# Contacts between a three-helix minibinder and toxin CcdB

## The chemical problem

CcdB, here the protein from Sphingomonadales, is a bacterial toxin that poisons DNA gyrase. The surface considered here is largely hydrophobic, but acidic residues are scattered across it, so a binder must bury greasy side chains while answering isolated negative charges. The starting design was an 80-residue minibinder of three helices. The structures and binding effects described here were all computed; none was measured in a laboratory.

Target sequence (CcdB): MARFDYYAMPDGSGFWVDCQTELMEHYATRFVAPLVPSEDAPKPSATPLNPRFEIAGRDYELLTQFAGTIPVSELGRPVGTLESQRYAIINALDFLISGV

Starting design: SKKEEAKKLFKKYEKAFEELMKKLKKNGKKLSPKFRKIFKEMMELMKKAIENASKKEYEFYIAALKLQHKIIKYLIKLQS

The predicted pose of the binder on its target:
């Protein structure tokens, strides 16, 4: 598992995105953010807090303000990665820490 | 203990989240049923994480909960 990998939620509602630093790779828990279809995200969205990503032709929105720590055992295998988009996610996390 | 501190902070976060939901309803704004379901699942998983974390991880868990609590309080303030 690597930072910015994403995992399907059990009911297919969206994904958990791994936001945890690689320095904590061996921890039993991961800090994740929900990645949900844009139509299901709370309105209004805030840039740069809620970046959007296209996955398999669908628009998703990262709900950075609702990130939380969950057990690794609940993640399963990653479906894909947002590594190529990491700076959008890092900017959202930085905005969250600085903006509040 | 760090575990007990994390449990205390999680309960504060739960209470703050419930307050946010009340304020959104009062202002005529609601999260969709699907989004509420996602949050309910997140809360259950966060609760499980407290029981599964190693001693080193509680420092990060506590820091994350403090941040999450600050964020929810800010979101509540925006609804005022």
């Amino acid at each position: 598992m690597a930072r910015f990998d994403y995992y399907a939620m059990p009911d297919g509602s969206g994904f958990w995105v791994d936001c945890q630093t690689e320095l904590m790779e061996h921890y039993a828990t991961r800090f994740v953010a929900p990645l949900v279809p844009s139509e299901d995200a709370p309105k209004p969205s805030a840039t740069p807090l809620n970046p959007r990503f296209e996955i398999a032709g669908r628009d998703y929105e990262l709900l950075t303000q609702f990130a939380g720590t969950i057990p690794v055992s609940e993640l399963g295998r990653p479906v894909g990665t947002l590594e190529s988009q990491r700076y959008a996610i890092i900017n959202a996390l930085d905005f969250l820490i600085s903006g509040v | 203990s760090k575990k007990e501190e994390a449990k205390k902070l999680f309960k504060k976060y739960e209470k703050a989240f419930e307050e946010l939901m009340k304020k959104l309803k009062k202002n005529g704004k609601k999260l969709s049923p699907k989004f509420r379901k996602i949050f309910k699942e997140m809360m259950e998983l966060m609760k499980k994480a407290i029981e599964n974390a190693s001693k080193k991880e509680y420092e990060f868990y506590i820091a994350a909960l403090k941040l999450q609590h600050k964020i929810i309080k800010y979101l509540i303030k925006l609804q005022s």

On the toxin, Trp16, Pro34, Val36 and Phe66 offer apolar surface, while Asp11, Asp40 and Glu74 carry negative charge. The binder's helix 2 crossed the middle of this site, with Lys34, Lys37 and Lys48 paired to those three acids. Helix 1 reached the toxin's Phe66 through Phe17, and helix 3 ran along the toxin's Tyr27, Thr69 and Val100. Each trial below altered the current template, which was replaced only when the modelled interaction got stronger.

## The middle helix and its flanks

Trial 1 combined L24M on helix 1 with I38V and M42L on helix 2. Together they were predicted to strengthen binding, and all three entered the template. Val38 kept the toxin's Met9 and Val36 and exchanged Ser13 for Pro34. Leu42 kept Trp16 but lost Pro34 and Gly68, while Met24 only grazed Pro42. The smaller valine may suit its apolar patch better, though the trial did not separate the three mutations.

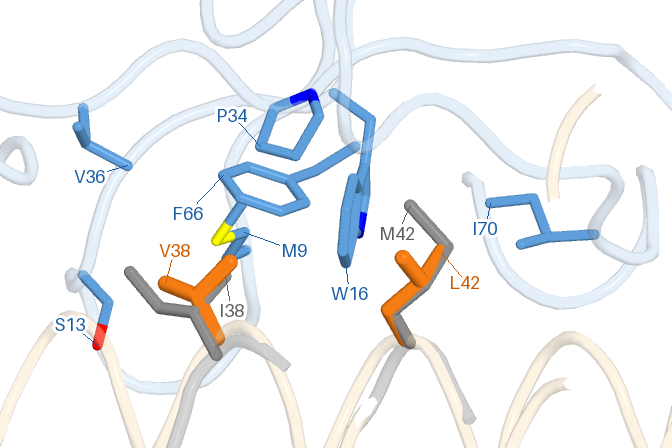
Close-up of I38V and M42L, with the old side chains gray, the new ones orange and the toxin's residues, including Trp16, Pro34 and Val36, blue. These views use one predicted model apiece and draw its polar contacts as dashes; only those that persist from model to model count as bonds in the text.

Trial 2 paired K22E on helix 1 with Q68E on helix 3. The pair was expected to reduce affinity, so the template stayed. Residue 22 touched nothing on the toxin in either form. Gln68 had hydrogen-bonded to the backbone of the toxin's Ala67; Glu68 lay against Phe31 instead. The added negative charge at this contact probably had a cost.

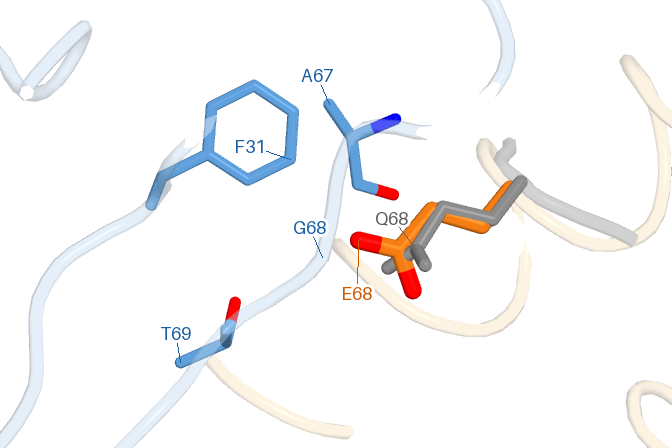
Close-up of Q68E beside the toxin's Phe31, Ala67, Gly68 and Thr69.

Trial 3 tested F17A on helix 1 and E57I on helix 3. The two were predicted to be harmful, and neither was kept. Ala17 lost the toxin's Phe66, and Ile57 lost the hydrogen bonds that Glu57 had made to Thr29 and to the backbone of Ala28, resting on His26 instead. Alanine is probably too small at 17, and isoleucine's side chain cannot hydrogen-bond, but the two effects were not separated.

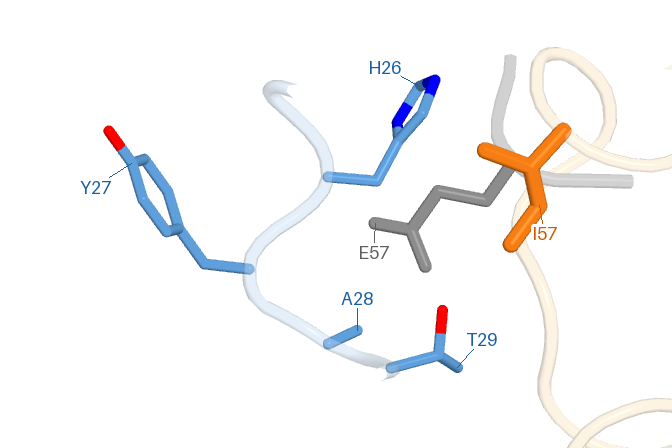
Close-up of E57I beside the toxin's His26, Tyr27, Ala28 and Thr29.

## The first connecting loop and its neighbors

Trial 4 brought K29Y in the loop between helices 1 and 2, F39I on helix 2 and A64M on helix 3. The modelled interaction got stronger, and the template took up all three. Lys29 had made only marginal contact with the toxin's Lys43 and Pro44, whereas Tyr29 packed against both. Ile39 gained Phe66, and Met64 kept Phe31. Greater apolar and aromatic contact is a reasonable explanation for the set as a whole.

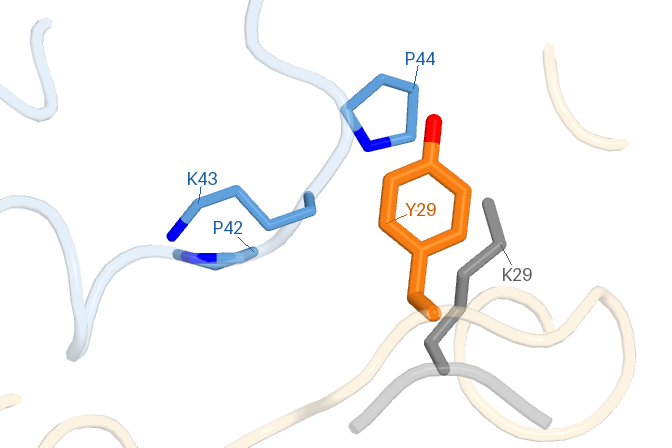
Close-up of K29Y beside the toxin's Pro42, Lys43 and Pro44.

Trial 5 changed the same loop with L31I and S32N, and helix 2 with F35M. This was predicted to weaken binding, and the template was retained. Ile31 lost the toxin's Pro42, while Asn32 still hydrogen-bonded to Asp40. Met35 held Pro42 and Leu63 and gained Val36, but gave up Phe66. Losing an aromatic ring beside Phe66 may have contributed.

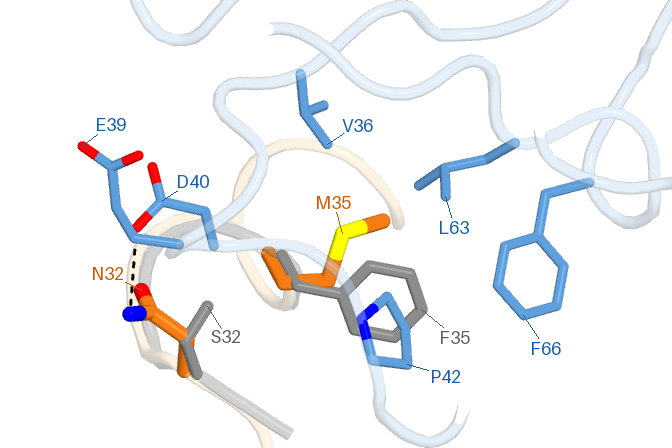
Close-up of F35M and S32N beside toxin residues including Val36, Asp40, Pro42, Leu63 and Phe66.

## The Val38 patch and the third helix

Trial 6 joined V38L on helix 2 to F60M and Y61W on helix 3. It was expected to reduce affinity greatly, and the template did not change. Leu38 lost the toxin's Val36 but kept Met9, Trp16 and Pro34. Met60 left Met24 and Tyr27 for Thr29, while Trp61 kept Thr69 and added Thr29. Leucine's extra bulk may fit poorly at 38, but these modest contact changes do not account for so large a drop.

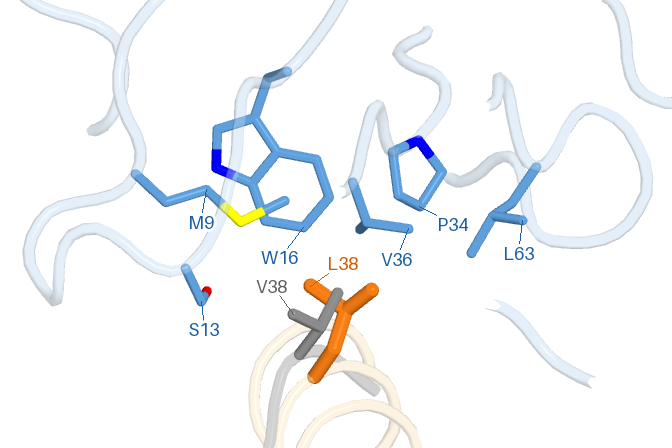
Close-up of V38L beside toxin residues including Met9, Trp16, Pro34 and Val36.

Trial 7 placed F60H and I72M on helix 3. The pair was predicted to be helpful, and both mutations were carried forward. His60 kept the toxin's Tyr27 but lost Met24, and Met72 only brushed Gln65 and Phe66. Elsewhere, the binder's Leu20 gained Phe66. The direct contacts do not clearly explain the improvement.

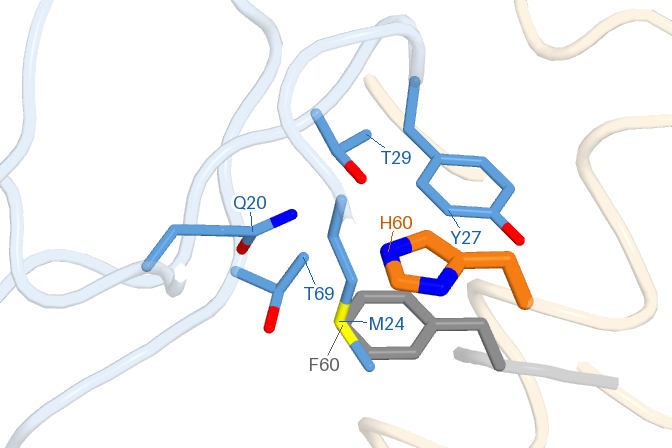
Close-up of F60H beside toxin residues including Met24, Tyr27 and Thr29.

Trial 8 tried Y29P and K30R in the loop with L75F on helix 3. The modelled interaction got weaker, so the template stood. Pro29 lost the toxin's Pro44 and scarcely met Lys43, and residue 30 lost its backbone-to-backbone hydrogen bond with Lys43. Phe75 held Gln65 and added Leu49. Loss of the tyrosine ring's packing is one likely cost.

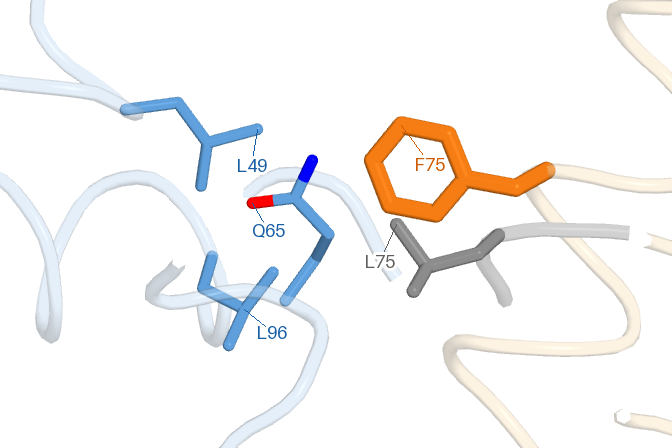
Close-up of L75F beside the toxin's Leu49, Gln65 and Leu96.

## Polar and charged side chains near the center

Trial 9 introduced L20Q on helix 1 and L42K on helix 2. Binding was predicted to weaken severely, and the template was unchanged. Leu20 had packed on the toxin's Phe66, and Leu42 on Trp16 and Gly68. The model could not place either new side chain reliably, so contacts cannot explain the result; putting polar groups in apolar surroundings is a possible cause.

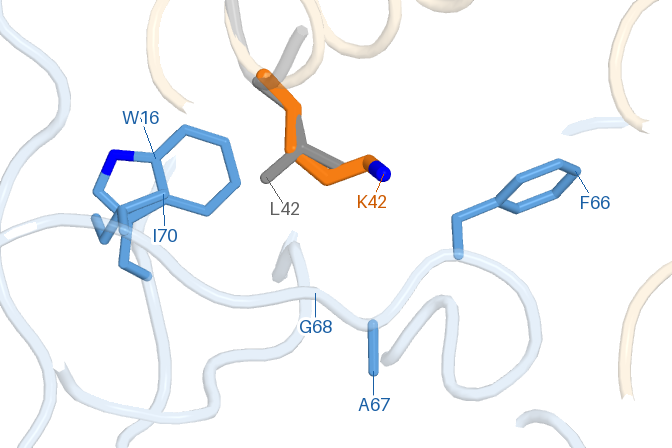
Close-up of L42K beside toxin residues including Trp16, Phe66 and Gly68.

Trial 10 reversed two charges, K30E in the loop and K37E on helix 2. The effect was predicted to be strongly harmful, and the template remained. Residue 30 kept its backbone hydrogen bond with the toxin's Lys43. Glu37, however, replaced a salt bridge to Asp11 with a like charge nearby, and the resulting repulsion probably contributed.

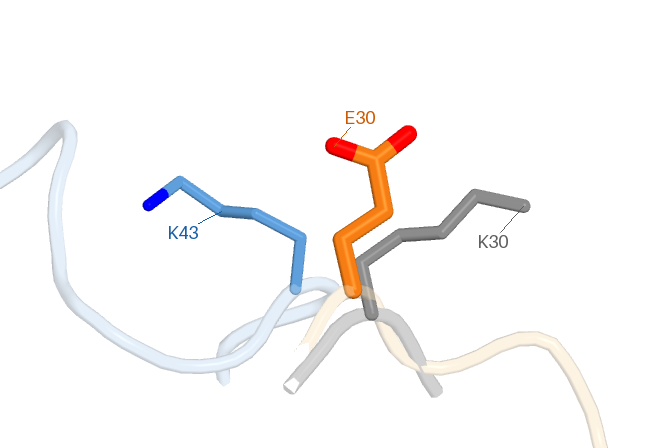
Close-up of K30E beside the toxin's Lys43.

Trial 11 put V38E on helix 2 and K70R and L75R on helix 3. Affinity was expected to fall sharply, and the template was kept. Val38 had packed on the toxin's Met9, Trp16, Pro34 and Val36, Lys70 on Val100, and Leu75 on Gln65. None of the replacements could be positioned with confidence. A charge at apolar position 38 is a plausible problem, though not an isolated one.

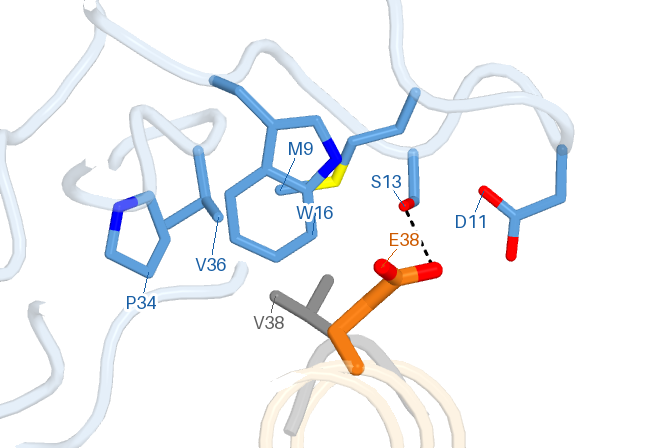
Close-up of V38E beside toxin residues including Met9, Trp16, Pro34 and Val36.

Trial 12 made K34V and K37R on helix 2. The pair was predicted to be harmless, but brought no gain, so the template was not replaced. Val34 still packed on the toxin's Asp40 and added Ser13. Arg37 preserved the salt bridge to Asp11, as expected from its matching positive charge.

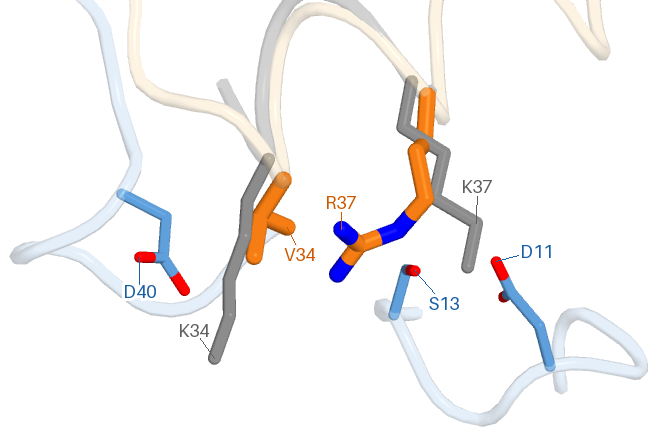
Close-up of K37R and K34V beside the toxin's Asp11, Ser13 and Asp40.

## Across helices 2 and 3

Trial 13 combined V38L on helix 2 with L75H on helix 3. It was predicted to weaken binding greatly, leaving the template as it was. Leu38 kept the toxin's Met9 and Pro34 but lost Trp16 and Val36. His75 held Gln65 and added Leu96. Poor accommodation of the larger leucine is again possible, but L75H may share responsibility.

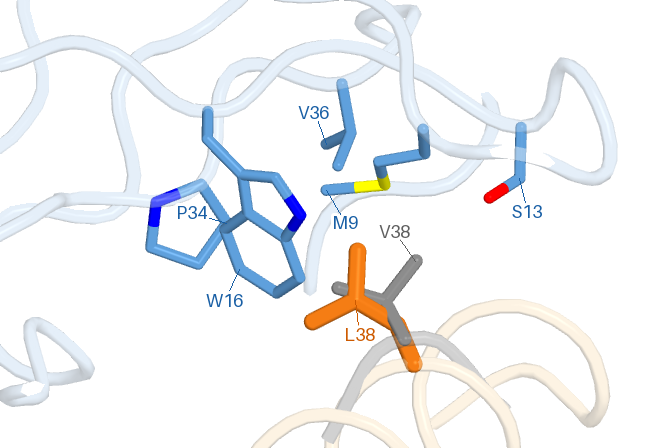
Close-up of V38L beside the toxin's Met9, Ser13, Trp16, Pro34 and Val36.

Trial 14 changed L42K and M46E on helix 2 and Y74R on helix 3. Predicted affinity was essentially unchanged, and the template stayed in place. Lys42 kept the toxin's Trp16 and hydrogen-bonded to the backbone of Phe66. Glu46 packed on Gly68, and Arg74 kept Gly99 while hydrogen-bonding to the backbone of Leu96. New polar contacts may have offset the lost hydrophobic ones.

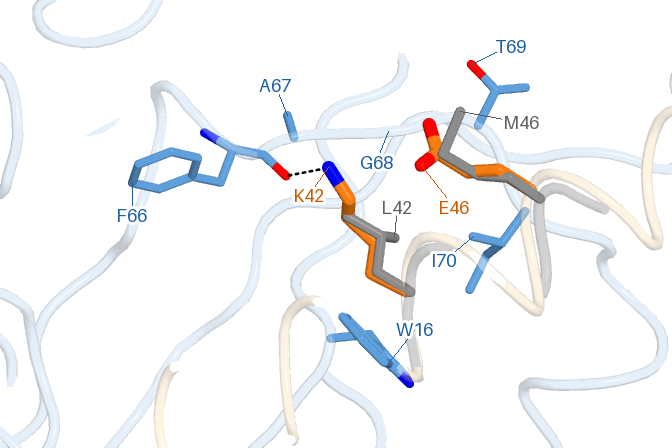
Close-up of L42K and M46E beside toxin residues including Trp16, Phe66, Gly68 and Thr69.

Trial 15 tested F17Y on helix 1 with E41M on helix 2. The two were expected to enhance affinity, and both joined the template. Tyr17 kept the toxin's Phe66. Glu41 had hardly met Trp16; Met41 packed on it and on Met9 and Pro10. Replacing a charged side chain with an apolar one probably suited this surface, although F17Y was not tested apart from it.

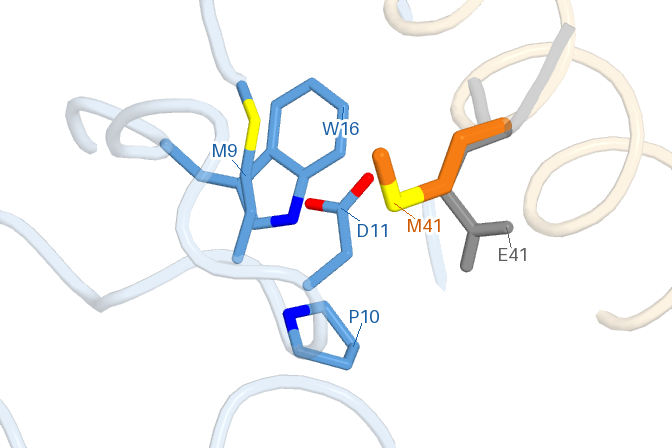
Close-up of E41M beside the toxin's Met9, Pro10, Asp11 and Trp16.

## The Phe66 patch and the far end of helix 3

Trial 16 made L20V on helix 1 and Q68E on helix 3. They were predicted to be harmful, and the template was left alone. Val20 retained only slight contact with the toxin's Phe66. Glu68 kept its hydrogen bonds to Thr69 and added Phe31, so lost hydrogen bonding there cannot explain the result. Valine's shorter side chain is a likelier contributor.

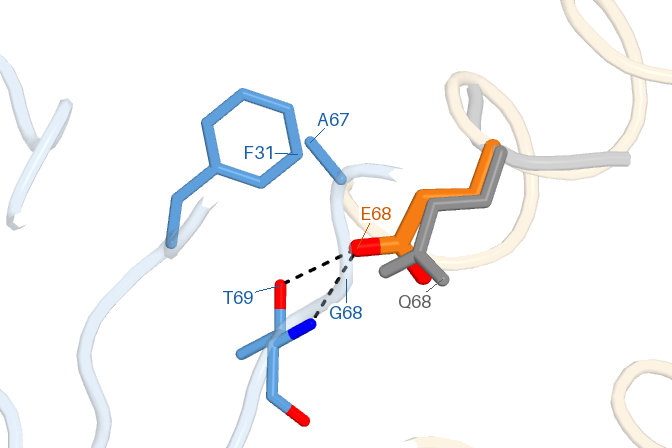
Close-up of Q68E beside the toxin's Phe31, Ala67, Gly68 and Thr69.

Trial 17 set M24I on helix 1 beside K70R and I71N on helix 3. The modelled interaction became much weaker, and the template held. Ile24 lost a marginal touch on the toxin's Pro42. Arg70 gained a hydrogen bond to the backbone of Ile97, while Asn71 kept Leu96 but lost Val100. A polar side chain in this apolar spot may have been costly.

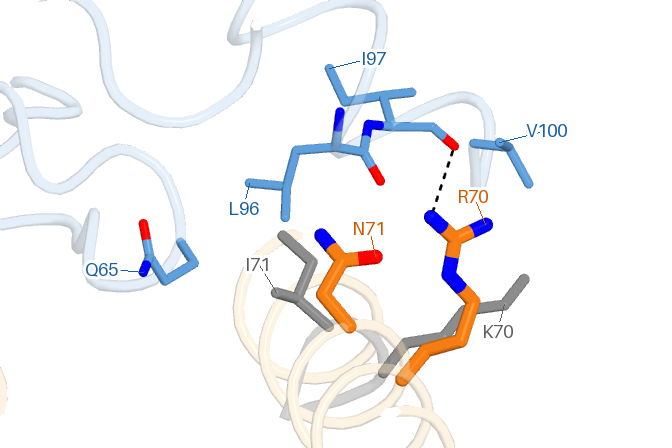
Close-up of I71N and K70R beside the toxin's Gln65, Leu96, Ile97 and Val100.

Trial 18 united L20V on helix 1, K30E in the loop and K34V on helix 2. Binding was predicted to weaken, and the template persisted. Val20 again barely reached the toxin's Phe66, whereas residue 30 kept its backbone bond to Lys43 and Val34 still packed on Asp40. The shortened side chain at 20 may have contributed.

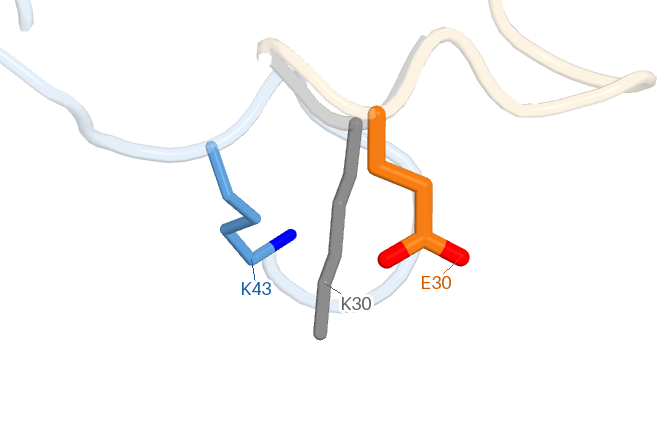
Close-up of K30E beside the toxin's Lys43.

Trial 19 placed M46Q on helix 2 with A63G and K66R on helix 3. The set was predicted to be neutral, and the template was retained. Gln46 packed on the toxin's Gly68 and hydrogen-bonded to the backbone of Thr69. Residues 63 and 66 touched nothing before or after. Losses elsewhere, including a hydrogen bond from Gln68 to Thr69, may have balanced the gain.

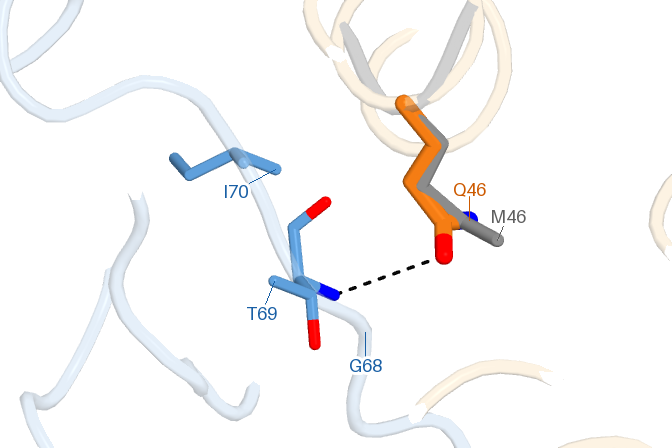
Close-up of M46Q beside the toxin's Gly68, Thr69 and Ile70.

The best design overall was therefore the template set by trial 15, predicted to bind far more strongly than the start.

Final design: SKKEEAKKLFKKYEKAYEELMKKMKKNGYKLSPKFRKVIKMLMELMKKAIENASKKEYEHYIAMLKLQHKIMKYLIKLQS

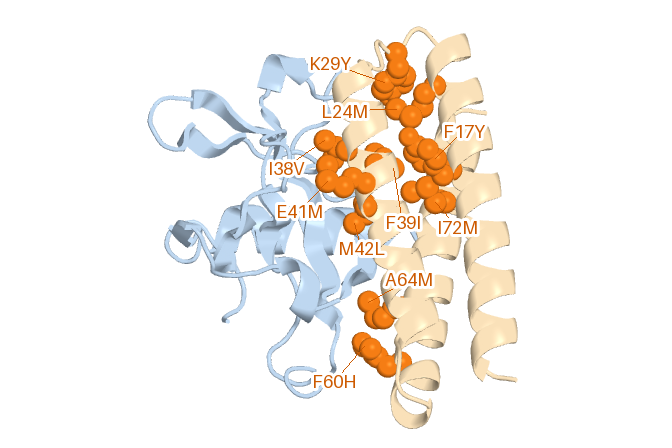
The whole final complex, with the target pale blue, the binder pale orange and the side chains that differ from the start shown as orange spheres.

## What this target wants from a binder

The predictions favor a compact apolar side chain at binder position 38, against the toxin's Met9, Trp16, Pro34 and Val36. Valine was in every improved template; leucine appeared in two sharply weakened trials and glutamate in one, always with other mutations. Nearby, methionine at 41 looks suitable. Position 42 is less strict, since lysine was tolerated in one combination.

Around the toxin's Phe66, the predictions favor leucine at 20, an aromatic residue at 17 and phenylalanine at 35. Valine or glutamine at 20, alanine at 17 and methionine at 35 all appeared in weakened combinations. In the loop, tyrosine at 29 offers packing on Lys43 and Pro44 that proline did not reproduce.

Position 37 should stay positive to pair with Asp11: arginine was tolerated, whereas glutamate accompanied a severe predicted loss. Lys34 seems less essential, as valine was neutral in one pair. On helix 3, glutamine at 68 and isoleucine at 71 are the safer choices, and leucine at 75 outlasted phenylalanine, arginine and histidine, though no trial isolated these positions. Position 46 accepted glutamate or glutamine without predicted benefit. Above all, the predictions advise against adding negative charge near Asp11 or trimming the side chains that cover Phe66.